# Editing a minibinder against Leptospira TsaE

The target is the tRNA threonylcarbamoyladenosine biosynthesis protein TsaE from Leptospira.

Target sequence: MEPVFRNLKSEELDKPAEFLASIIRASLDRNLRPVFLFTGLMGAGKTTFTSRLVKKISPNANVNSPTYTLYNEYPIPQNEEKFYHFDLHRLKSSRDLEDLGFDEIWGKTGISIIEWWQVAREDLEILPLKIEAEFRFVSEEEREITFKSSDIFSIPDLGELWKESERLLL

Starting binder sequence: SDDDYSVDVEVKVDEDKKILKVKVTAENDNGEQSVTQTYLLADDGDDDQEFDVPLNISIPSSDGGKLTVSIKVKVLVEHDN

All structures and effects here are computed rather than measured, with each effect drawn from a comparison of predicted interfaces.

## The pairing strand and an outlying loop

Trial 1 makes the edit T38V in the binder's third strand. Compared with the baseline, meaning the best design so far, the variant ranks about equally for predicted binding. Both threonine and valine pack against target Y71, and both allow the backbone hydrogen bonds to target L70 and Y71 that pair this strand with the target's. Binder K21 loses its hydrogen bond to target Y71, and binder Q37 its packing against target N72. The similar shape of the two β-branched side chains probably accounts for the tolerance. The baseline keeps T38.

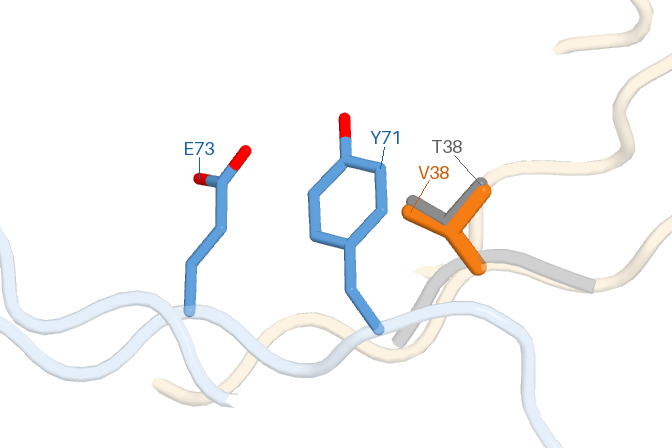
T38V beside target Y71 and E73, with the old side chain in gray, the new one in orange and target residues in blue. The close-ups each come from a single predicted structure, whose polar contacts are dashed; only those that persist from model to model count as bonds in the text.

Trial 2 places K17R in a binder loop. With this edit, the binder is predicted to hold the target about as tightly as the baseline does. Lysine rests against target D99, while arginine also reaches target L100 and G101. The broader contact from the same positive charge brings no evident benefit, and K17 stays.

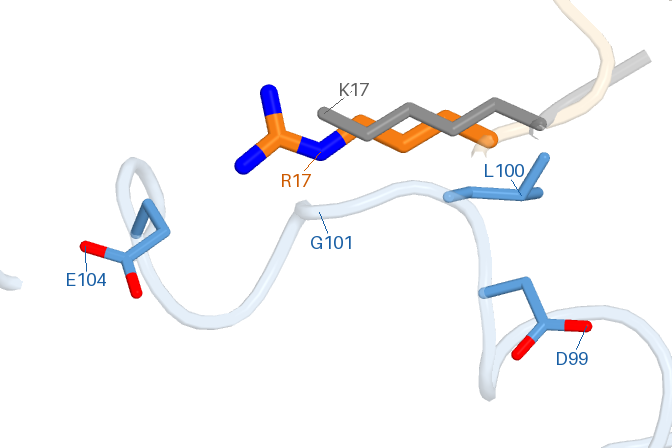
K17R with target D99, L100, G101 and E104.

Trial 3 returns to the third strand with Q33R. For this variant, predicted affinity stays roughly level. Glutamine packs against target N60, whereas arginine only grazes target N60 and N62. Binder Q37 also loses its packing with target N72, and binder S58 its hydrogen bond to target N62. These contacts seem dispensable in this setting, but the edit offers no gain and is set aside.

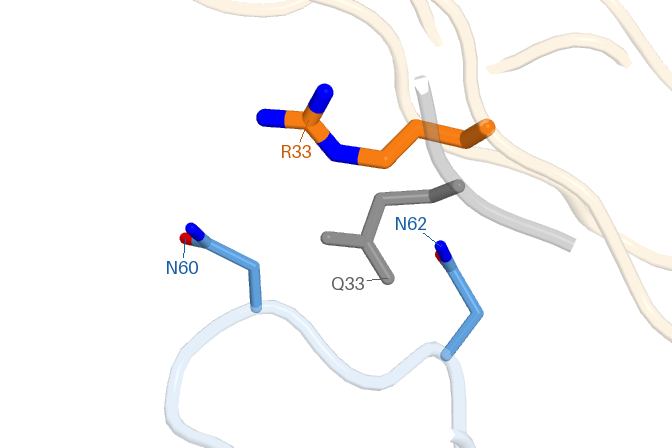
Q33R near target N60 and N62.

Trial 4 makes Y39L farther along the strand. Expected affinity is essentially unaltered. Tyrosine lies against target Y68 and T69; the smaller leucine keeps only the Y68 contact, while neighboring binder L40 gains a backbone hydrogen bond with that same residue. The loss and gain may offset each other, and the baseline is unchanged.

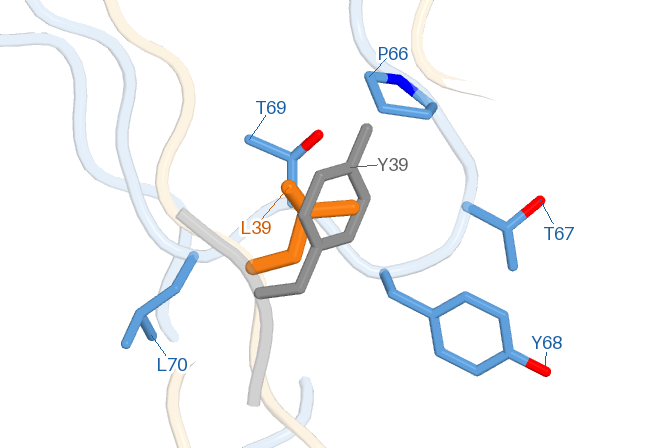
Y39L alongside target P66, T67, Y68, T69 and L70.

Trial 5 tests Y39Q at the same position. Set against the baseline, this variant ranks higher for predicted binding. Like leucine, glutamine packs against target Y68 alone, but now binder Q37 gains hydrogen bonds to target T69 and N72. Since leucine also removes the aromatic ring, that removal is unlikely to be the whole explanation. A flexible, polar neighbor on the same face of the strand may help Q37 settle against its partners. Y39Q enters the baseline.

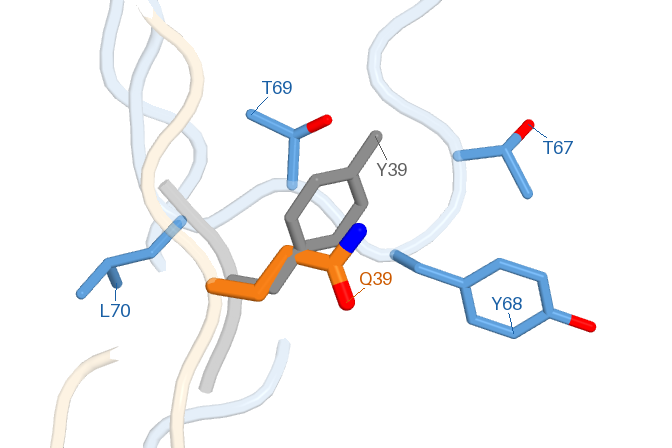
Y39Q alongside target T67, Y68, T69 and L70.

## The target loop around N62 and the binder's periphery

Trial 6 combines Q33M in the third strand with I57F in the fourth. The edited binder is predicted to grip the target more tightly. In the baseline, binder Q33 only brushes target N60, A61 and P75, but methionine packs against them, and its flexible, nonpolar chain suits alanine and proline. Binder position 57 remains marginal: isoleucine skims target N62, and phenylalanine skims N60 and N62.

Elsewhere, binder L40 gains packing with target L91, binder P54 with target P66, and binder S58 forms a backbone hydrogen bond with target N60. Binder N56 loses a backbone hydrogen bond to target N64. Methionine shows the clearer local change, but neither edit is tested alone, so the credit cannot be divided. Both are carried forward.

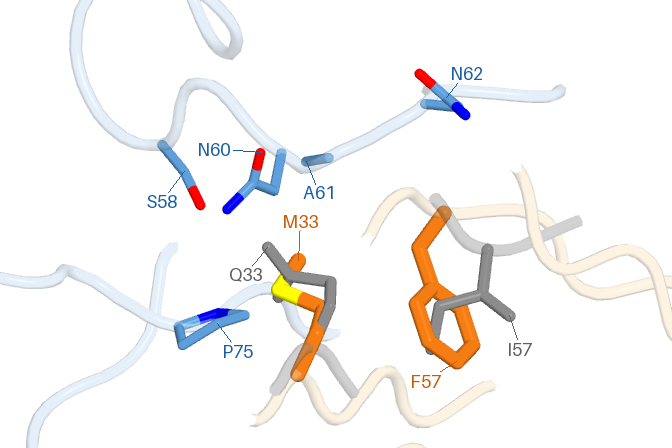
Q33M and I57F with target S58, N60, A61, N62 and P75.

Trial 7 makes K18R in the second strand. Modelled affinity holds about steady relative to the baseline. Lysine has no lasting target contact, and arginine just reaches target D96. The opposite charges could attract, but so slight an encounter apparently adds little, and K18 is retained.

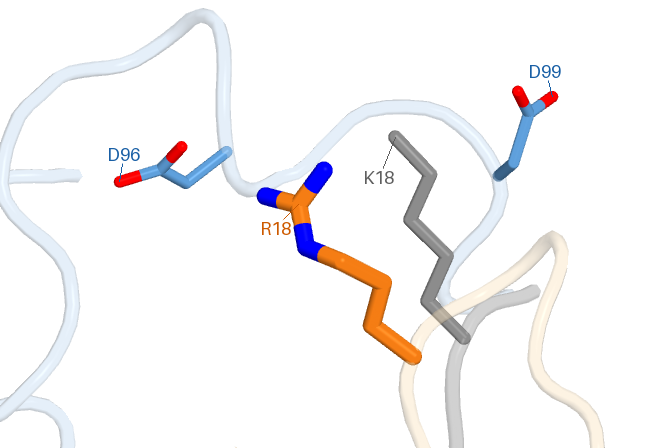
K18R near target D96 and D99.

Trial 8 reverses a charge in a binder loop with D16K. Predicted affinity is effectively unchanged. Neither aspartate nor lysine makes a persistent contact with the target, which probably explains why the sign of the charge matters so little. The edit is dropped.

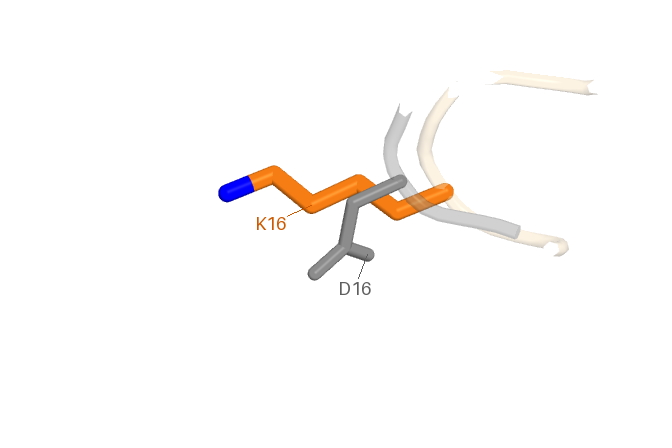
D16K, with no target residue close enough to be drawn.

Trial 9 introduces N56T in the fourth strand. The variant ranks alongside the baseline for predicted binding. Asparagine lightly touches target N62 and N64, while threonine packs against N62. Closer packing alone appears insufficient here, so N56 remains.

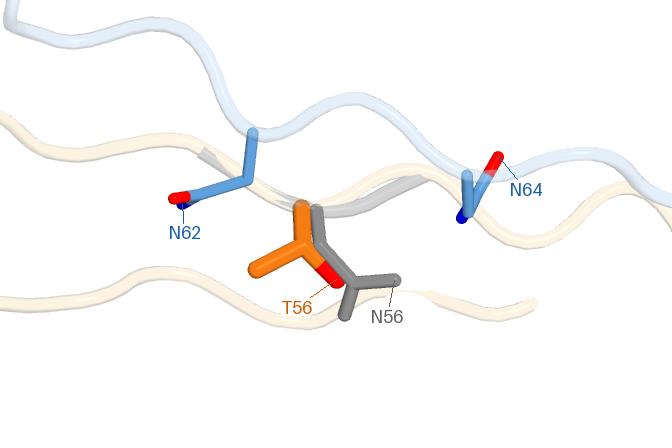
N56T facing target N62 and N64.

Trial 10 pairs T68D with K72I, both in the binder's fifth strand. This binder is expected to hold the target much as the baseline does. Threonine and aspartate at position 68 each graze target N62, and neither lysine nor isoleucine at position 72 engages the target steadily. The changes in charge seem too peripheral to matter, and neither is kept.

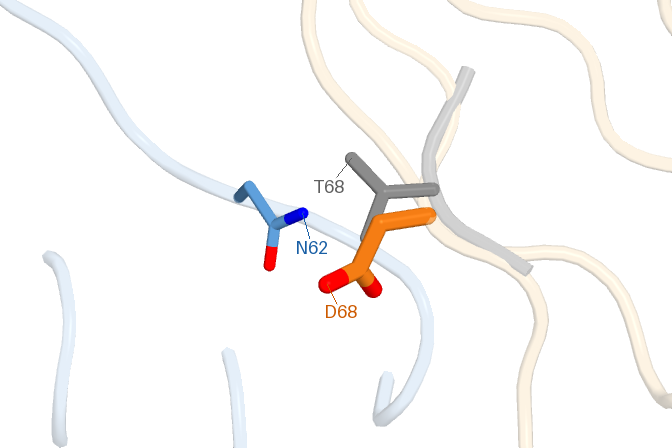
T68D near target N62.

Trial 11 revisits the fourth strand with N56S. For this variant, predicted affinity rises above the baseline's. In place of asparagine's glancing contacts with target N62 and N64, serine both packs against N62 and hydrogen bonds to it, although binder K17 loses its packing with target D99. Threonine also offers a hydroxyl but forms no such bond in trial 9, which suggests that the small, unbranched serine can orient its hydroxyl more favorably. N56S joins the baseline.

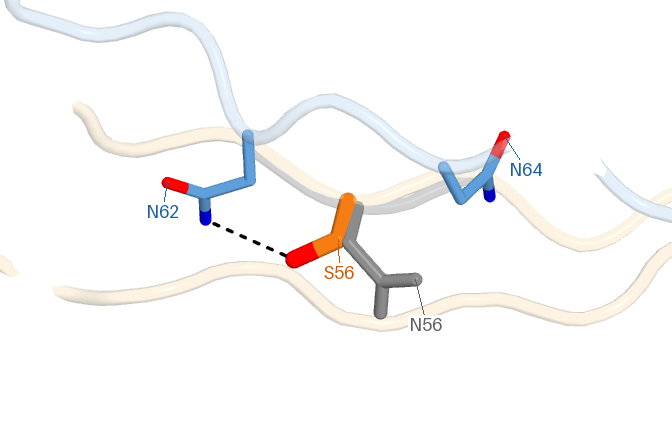
N56S facing target N62 and N64.

## The middle of the pairing strand

Trial 12 makes V35T in the third strand. Predicted affinity is compromised. Valine packs against target Y74; threonine gives up that contact and hydrogen bonds to the backbone of target E73. Binder Q37 gains packing with target P66, but binder K66 loses its hydrogen bond to the backbone of target P59. Because valine and threonine are nearly the same size, the likely lesson concerns polarity: a new hydrogen bond need not repay the loss of nonpolar contact with an aromatic residue. V35 stays.

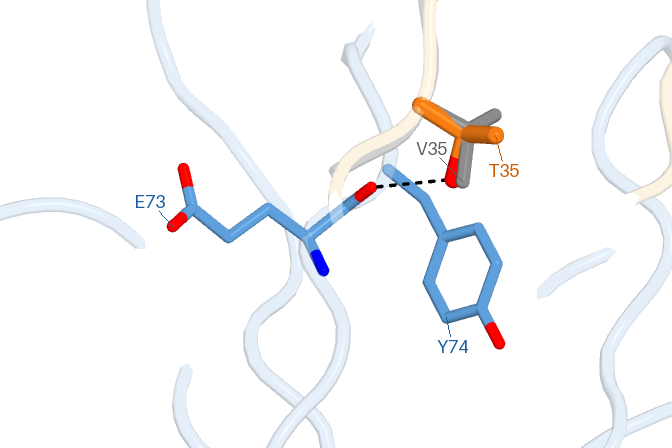
V35T beside target E73 and Y74.

Trial 13 changes the next two residues with T36N and Q37T. Against the baseline, the variant ranks lower for predicted binding. Asparagine at binder position 36 preserves the backbone pairing and packing with target E73. At position 37, glutamine packs against and hydrogen bonds to target T69 and N72, whereas the shorter threonine retains only the bond to N72.

Binder Q39 picks up packing and hydrogen bonds with target T69, but other contacts disappear: the salt bridge from binder K21 to target E73, the packing of binder V35 against target Y74, and the bond from binder K66 to target P59. Lost reach at position 37 is a plausible cause, though the two edits cannot be separated. Neither is adopted.

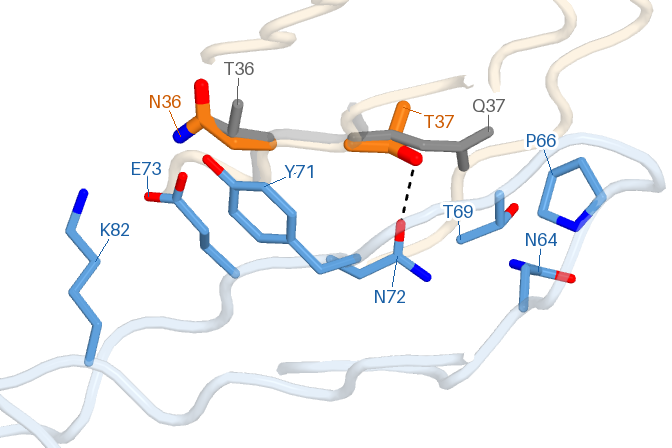
T36N and Q37T with target N64, P66, T69, Y71, N72, E73 and K82.

## The fourth and fifth strands

Trial 14 puts T68P in the binder's fifth strand. The result is predicted to bind about as tightly as the baseline. Threonine's faint contact with target N62 vanishes, binder S56 loses its bond and packing with N62, and binder K66 loses its hydrogen bond to target N60. Proline often disturbs strands, and the contacts do not explain why these losses are tolerated. The baseline keeps T68.

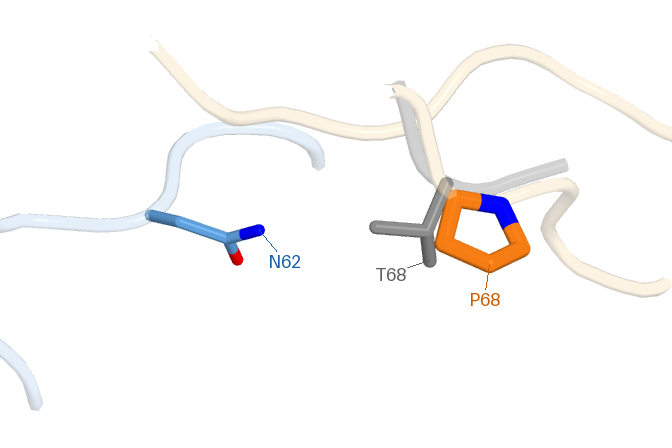
T68P near target N62.

Trial 15 adds a hydroxyl to a ring in the fourth strand with F57Y. Predicted affinity falls far below the baseline's. Both rings only skim target N60 and N62. Binder S56 loses its packing against target N62, while binder K17 regains contact with target D99, shifts that hardly account for so large a drop. The hydroxyl may be poorly accommodated within the binder's own fold, but that is conjecture. F57 is retained.

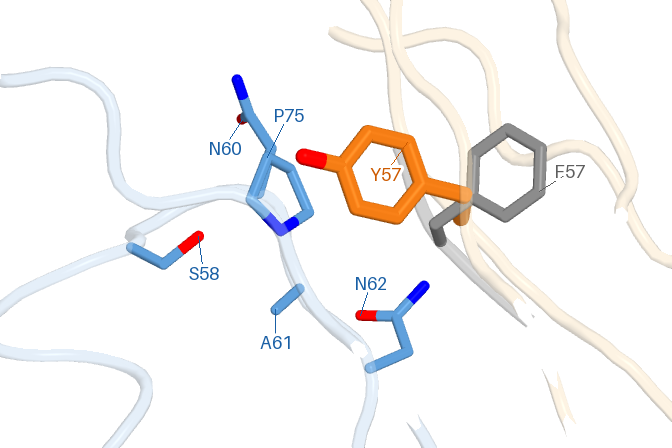
F57Y with target S58, N60, A61, N62 and P75.

## The interface as a whole

The best design is that of trial 11, which carries Q33M, Y39Q, N56S and I57F. It ranks far above the start for predicted binding, and its interface is modelled with confidence.

Final binder sequence: SDDDYSVDVEVKVDEDKKILKVKVTAENDNGEMSVTQTQLLADDGDDDQEFDVPLSFSIPSSDGGKLTVSIKVKVLVEHDN

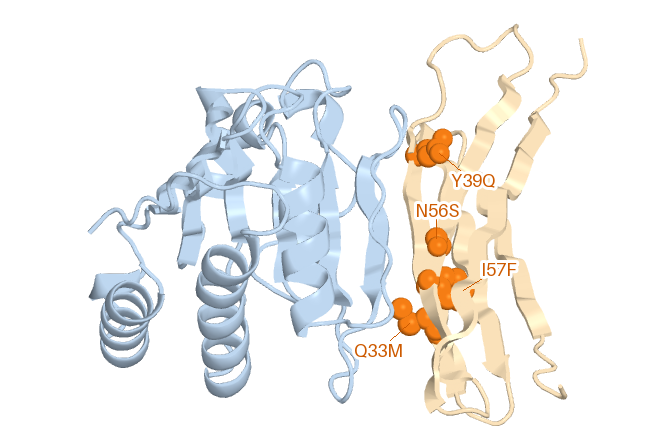
The final complex, with the target in pale blue, the binder in pale orange and side chains that differ from the start as orange spheres.

The predictions favor a binder strand that pairs with target L70, Y71 and E73 through the backbone at positions 36 and 38. Along it, they favor nonpolar side chains at 33 and 35, with methionine against target A61 and P75 and valine against target Y74. Glutamines suit the next stretch, where binder Q37 reaches target T69 and N72 and binder Q39 rests against target Y68. In the final model, binder L40 adds packing with target L70, R90 and L91, and positively charged binder K21 engages target Y71 and E73.

Along the target loop, the predictions favor a small hydroxyl side chain at binder position 56 for target N62. It is flanked by binder P54, which meets target N64 and P66, and by binder S58 and K66, which hydrogen bond to target N60. Edits at binder positions 16, 17, 18, 68 and 72 bring no predicted gain in the forms tried. The changes the predictions advise against are threonine in place of binder V35, the combination of T36N and Q37T, and above all tyrosine in place of binder F57.